# Mutating a minibinder against a bacterial acyltransferase

Target, a bacterial acyltransferase: MSFAKGIDIRSPHLVEIGHHVSFGKNFTCEVDVRIGNHVLVSSNVSFIGKDHPFEDPSTTVYEAARLDNSFVEVGSDVLIGFGSIIVGSVRVGDGCIIGAGSVVVQDLPPYTVCAGVPAKPIRPRYRHSSEGELQPESPPERVD

Starting binder: SALVAMMRLLMLKDQAPMLERKLGITSPKMEKVFAKLDAFDKAGRVTEDEYDELEDMYEEAEAEMMAMYFAGNQ

Computed backbone of the complex, before any changes:
Amino acid sequence: MSFAKGIDIRSPHLVEIGHHVSFGKNFTCEVDVRIGNHVLVSSNVSFIGKDHPFEDPSTTVYEAARLDNSFVEVGSDVLIGFGSIIVGSVRVGDGCIIGAGSVVVQDLPPYTVCAGVPAKPIRPRYRHSSEGELQPESPPERVD
Amino acid sequence: SALVAMMRLLMLKDQAPMLERKLGITSPKMEKVFAKLDAFDKAGRVTEDEYDELEDMYEEAEAEMMAMYFAGNQ
């Protein structure tokens, strides 16, 4: 009878990490993850799932285990600022700059500067000049 | 150990340029970090205490750069 096994504790089934990805100290990841290329994950960053809403007293370990299908998807050319927490399931678009100490609980559009608790888009990563000109992205440095 | 410190140094050598590239800026504190990185790289060794000091310098430099980036892009 499977009722005694109502808790479904799963290890992540998918970890895909591209090229030129760097992790600072104390990185933790409890969810399925995909990370593109040229990504800097700074120190003390955590990827977690929605498994225990601490403000919902009706939530049990059994119910939380059923929610641990969360994932975090990070595009390419992303900076995740130090001390940030990413609460899956979310997709961080290509080219995002996430400010230090941010809590990401929603998808972030590409090439956007984001920050806060909760993290929100602040502005485009490339600013407009008084002439409407965008500052181009620098090419990634390649040594291999 | 010295081996662990050297491996951490090599990781920092990758991280620091990536940070500058992502933000498109640098800072005086980050310039000091690069100078120390270069010195340790040329020496071919680093102690745990020396690396810990460099790591503190990097964290301060990173905080300075993030503050500059978020305040100065208006």

Nothing here was measured in a lab: every structure and every outcome is a computed prediction.

## Round 1

Does L19N strengthen the binder's hold on the target?

Prediction: No, binding gets far weaker. In helix 1, the binder's L19 rests against target L40 and L79. The asparagine variant cannot be placed reliably, probably because a polar amide suits these leucines poorly. The starting sequence remains the working design.

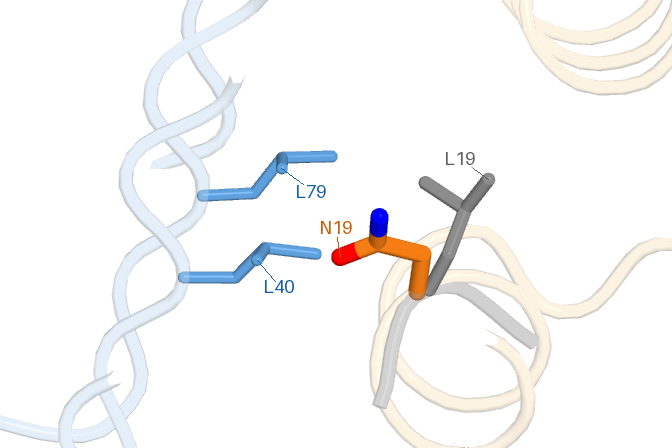
L19N overlaid on the earlier pose, with the old side chain gray, the new one orange and target L40 and L79 blue. Throughout, dashed lines are the polar contacts of just the one model drawn; the discussion ignores those that don't recur across predictions.

## Round 2

How do the binder mutations L23R and E55Q together alter the interaction?

Prediction: It is greatly diminished. L23 in helix 1 touches target L79, while E55 in helix 3 forms a salt bridge with target K25. No convincing complex emerges for the variant. Charging a hydrophobic contact or neutralizing the glutamate could each be responsible, and both mutations are dropped.

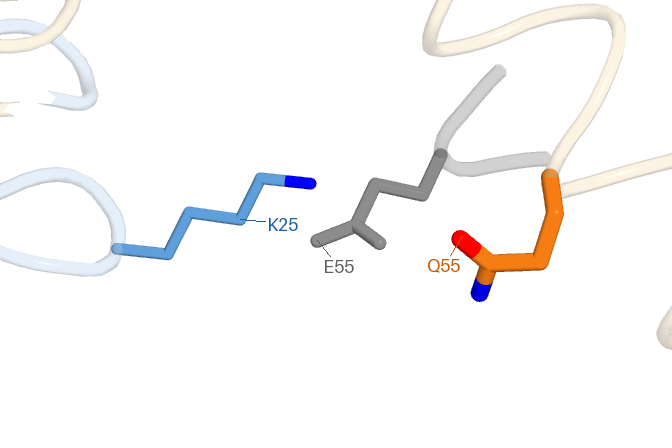
E55Q overlaid on the earlier pose, beside target K25.

## Round 3

Weaker or stronger: the binder with A63T and M66N?

Prediction: Much weaker. In helix 3, A63 meets target F82, and M66 lies over target G99 and A100. Threonine may crowd the ring, or asparagine may poorly replace methionine's long nonpolar chain, but the variant's placement is uncertain and the effects cannot be separated. Neither is kept.

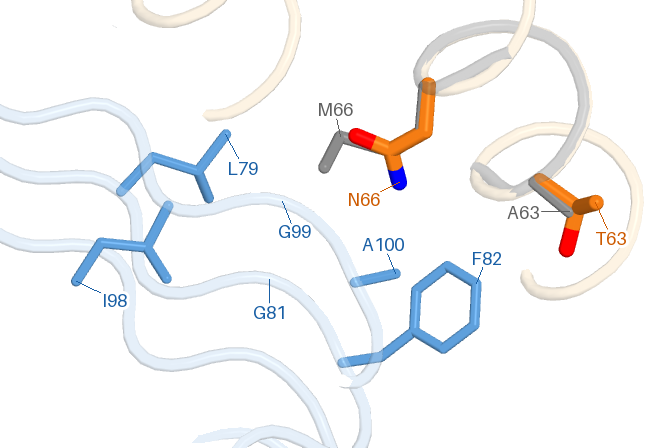
A63T and M66N overlaid on the earlier pose, near target F82, G99 and A100.

## Round 4

If we swap in K22L, does the binder hold on any differently?

Prediction: Yes, it holds on better. Leucine at this helix 1 position gives up lysine's salt bridge to target D77 and hydrogen bond to the target's H38 backbone. It retains packing against target D77, V78 and L79 and a backbone hydrogen bond to target R125. Nonpolar packing seems more useful here than charge, and K22L joins the working design.

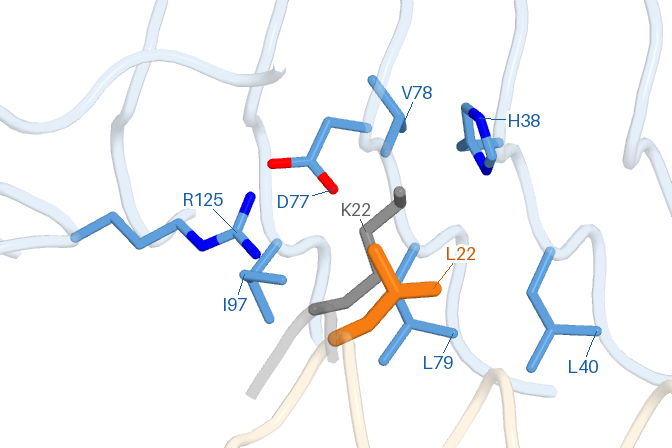
K22L among target H38, D77, V78, L79 and R125.

## Round 5

Does L19E make the binder bind more tightly?

Prediction: No, binding gets far weaker. Glutamate replaces the leucine that meets target L40 and L79, and no dependable binding arrangement is found. Burying a charge against that greasy patch is likely costly, so L19 stays.

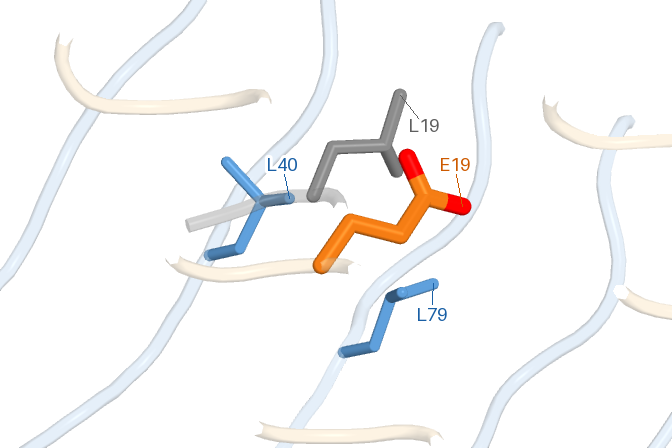
L19E beside target L40 and L79.

## Round 6

How does E62Q in the binder alter the interaction?

Prediction: It is diminished. In helix 3, glutamine still touches target F82 but loses glutamate's hydrogen bond to target S42. Elsewhere, binder Q15 gains a hydrogen bond to the target's F23 backbone, and binder N73 leaves target R123. The missing bond or the missing charge may account for the decline, and E62 is retained.

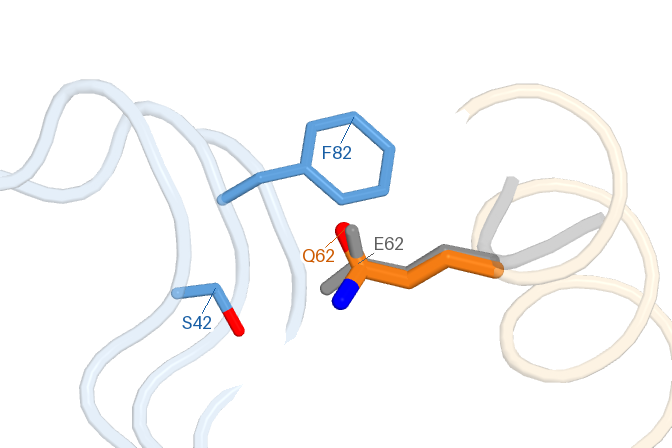
E62Q beside target S42 and F82.

## Round 7

Weaker or stronger: the binder with Q15R?

Prediction: Stronger. Q15 in helix 1 simply leans on target L40. Arginine keeps that contact and hydrogen-bonds to the target's S22 side chain and the backbone of S22 and V41. Its long reach and multiple donors plausibly outweigh some packing lost at binder M18, L22 and E62. Q15R is carried forward.

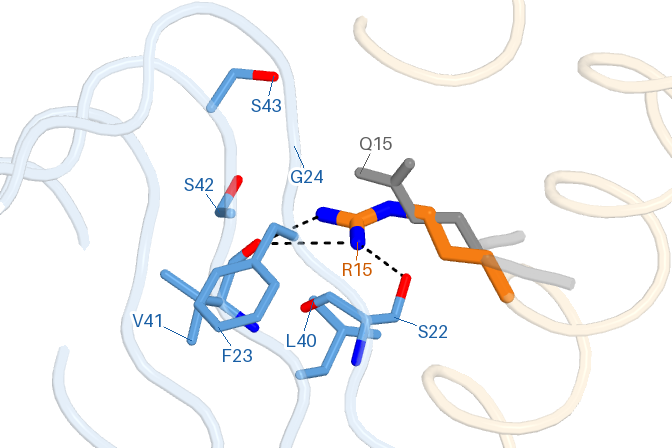
Q15R with target S22, L40 and V41.

## Round 8

With L22V swapped in, does the binder's grip change?

Prediction: Yes, it loses much of its hold. L22 contacts target L40, D77 and V78, and its backbone hydrogen-bonds to target R125. Valine touches target L79 and I97 instead. Its shorter, beta-branched side chain probably fills the original site poorly and favors a helix less. L22 stays.

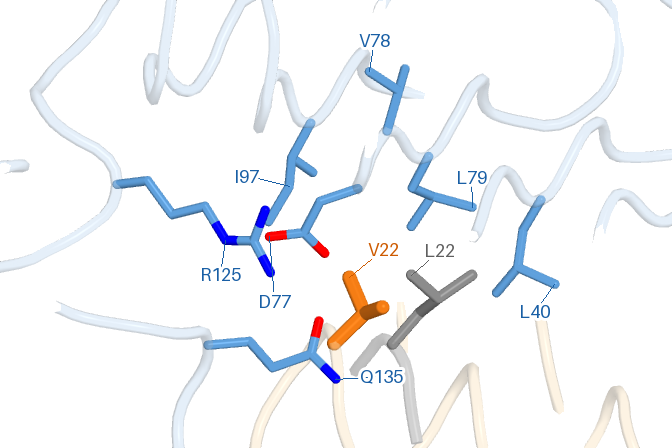
L22V among target L40, D77, V78, L79, I97 and R125.

## Round 9

Do R15W and M18H together strengthen the binder's attachment?

Prediction: No, binding gets far weaker. R15 supplies hydrogen bonds to target S22 and V41, while its helix 1 neighbor M18 nestles against target S22, H38 and L40. The variant has no trustworthy bound position. Tryptophan may forfeit arginine's bonds, or histidine may fit worse than flexible methionine. Both are discarded.

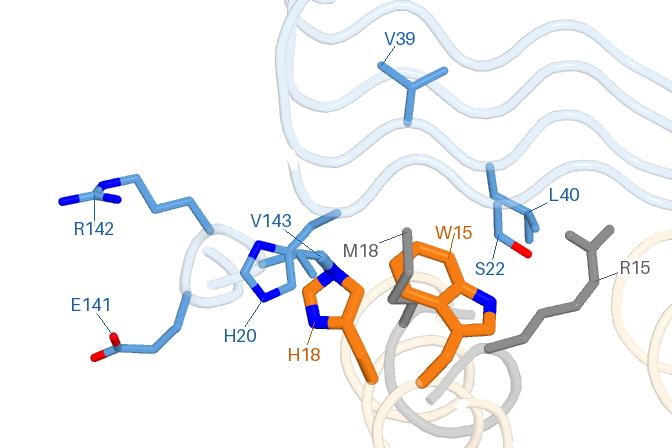
R15W and M18H near target H20, S22, V39 and L40.

## Round 10

What does L23E in the binder do to the interaction?

Prediction: It diminishes it sharply. L23 now sits against target L79 and I97, and with glutamate the binder cannot be positioned with confidence. These hydrophobic partners presumably offer a carboxylate nothing in exchange for shedding water. L23 remains.

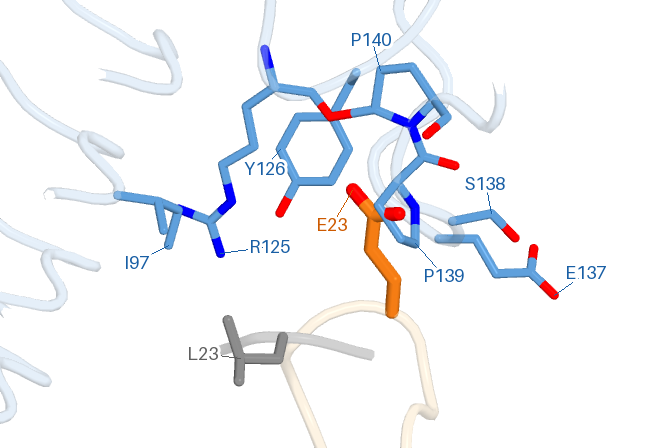
L23E overlaid on the earlier pose, near target I97, R125 and E137.

## Round 11

Weaker or stronger: the binder with P17K and V33L?

Prediction: Stronger. P17 has no lasting target contact, whereas K17 lies against target R142 and forms a salt bridge with target D144. Position 33, in helix 2, makes no consistent contact before or after. Binder E20 and E31 gain salt bridges to target R142, and binder F34 packs against it, while binder E59 loses its bridge to target K25.

Removing proline may also steady helix 1, but neither mutation can be credited alone. Both enter the working design.

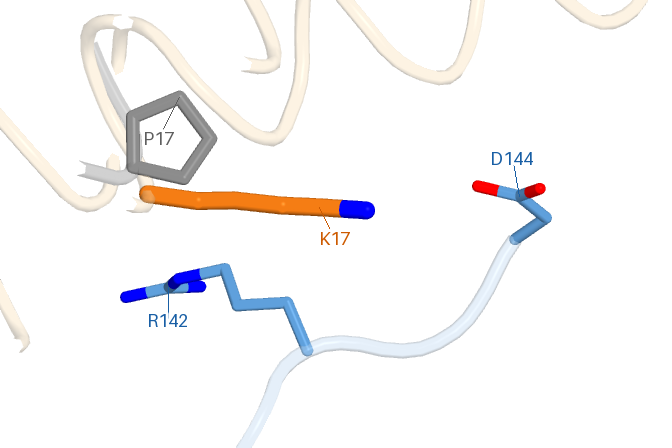
P17K beside target R142 and D144.

## Round 12

If we swap in K13T, does the binder hold on any differently?

Prediction: Not really; it is about the same. K13 in helix 1 only grazes target D144, and threonine makes no persistent contact, so there is apparently little to lose. The working design keeps K13.

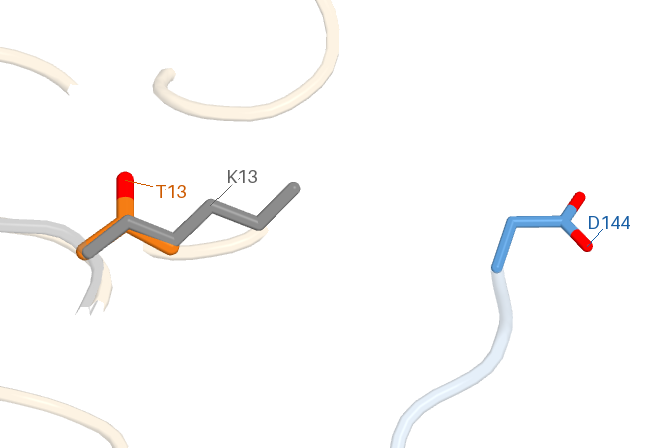
K13T near target D144.

## Round 13

Does E62M strengthen the binder's hold?

Prediction: No, binding gets far weaker. Methionine touches target S42 without glutamate's hydrogen bond. Binder R15 also loses its bond to the target's S22 backbone, and binder K17 and E20 lose their salt bridges to target D144 and R142. Removing the carboxylate may unsettle the wider interface. E62 stays.

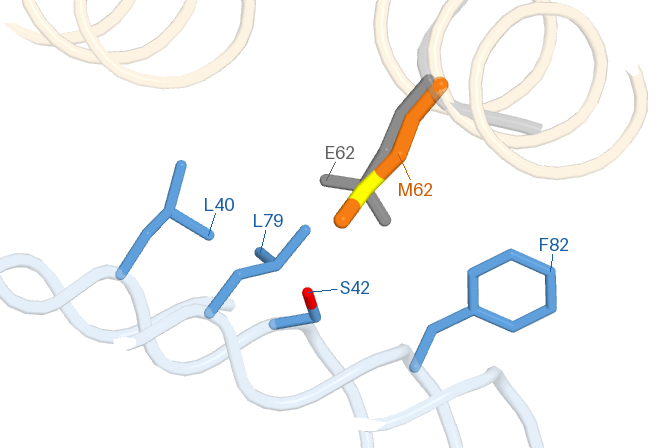
E62M among target L40, S42, L79 and F82.

## Round 14

How does E62Q alter the interaction when made in the current working design?

Prediction: It is greatly diminished. This time glutamine preserves the hydrogen bond to target S42, so the contacts do not explain the drop. Every replacement tried here removes a negative charge, suggesting that the charge itself matters. The mutation is dropped.

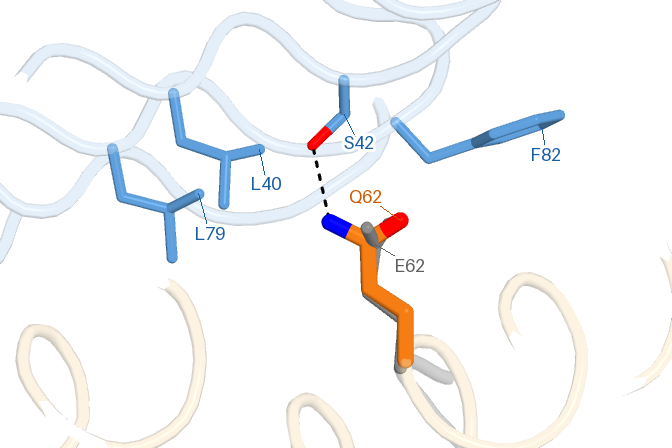
E62Q among target L40, S42, L79 and F82.

## Round 15

Weaker or stronger: the binder with K17Q?

Prediction: Neither; binding is about the same. Glutamine gives up lysine's contacts with target R142 and D144, and binder E31 loses its bridge to R142. These contacts seem dispensable, so the gain in round 11 may owe more to removing proline or to V33L. The working design retains K17.

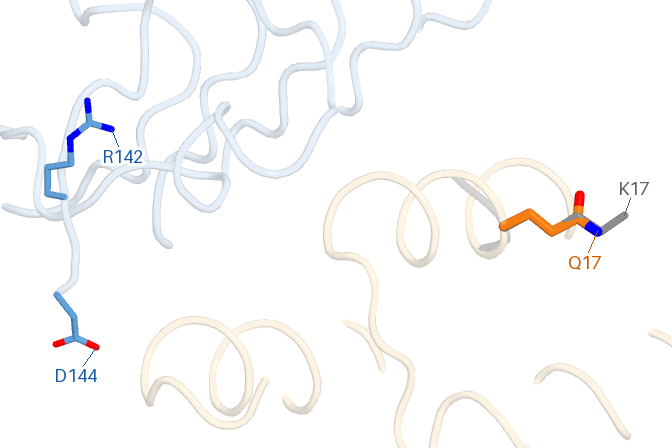
K17Q near target R142 and D144.

## Round 16

With L23P swapped in, does the binder's grip change?

Prediction: Yes, it loses much of its hold. Proline keeps leucine's contact with target L79 but not I97. Contacts shift elsewhere too: binder K17 loses its bridge to target D144, while binder E55 and E59 gain bridges to target K25. Proline probably distorts helix 1 as well as covering less surface. L23 stays.

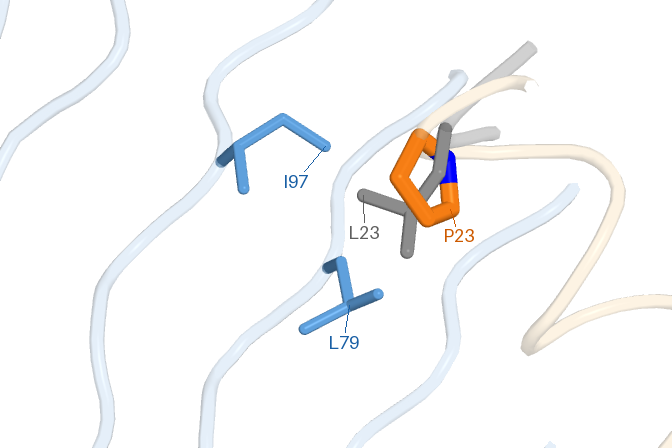
L23P beside target L79 and I97.

## What this target wants from a binder

The best design comes from round 11, carries Q15R, P17K, K22L and V33L, and is predicted to bind far better than the start.

Final binder: SALVAMMRLLMLKDRAKMLERLLGITSPKMEKLFAKLDAFDKAGRVTEDEYDELEDMYEEAEAEMMAMYFAGNQ

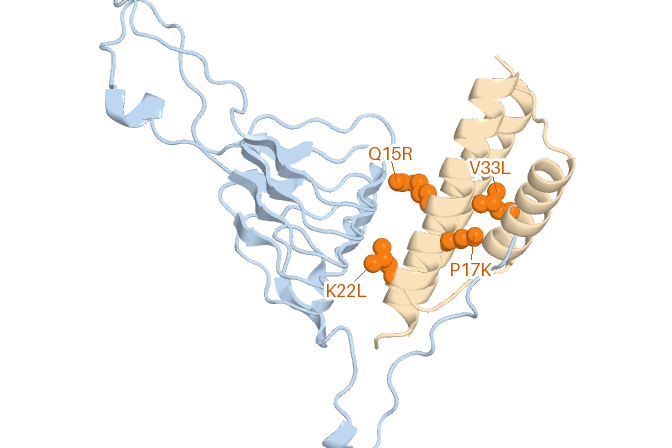
The final complex, with the target pale blue, the binder pale orange and side chains that differ from the start as orange spheres.

The predictions favor leucines at binder positions 19, 22 and 23, covering the target's hydrophobic L40, V78, L79 and I97. They also favor arginine at binder position 15, donating hydrogen bonds to target S22 and V41, and glutamate at 62, beside target S42. Binder M18, M66, Y69 and F70 add packing, though none is tested alone. Positions 13 and 17 tolerate the neutral polar replacements tried.

The predictions disfavor polar or charged residues at binder positions 19 and 23, valine at 22, proline at 23 and loss of the carboxylate at 62.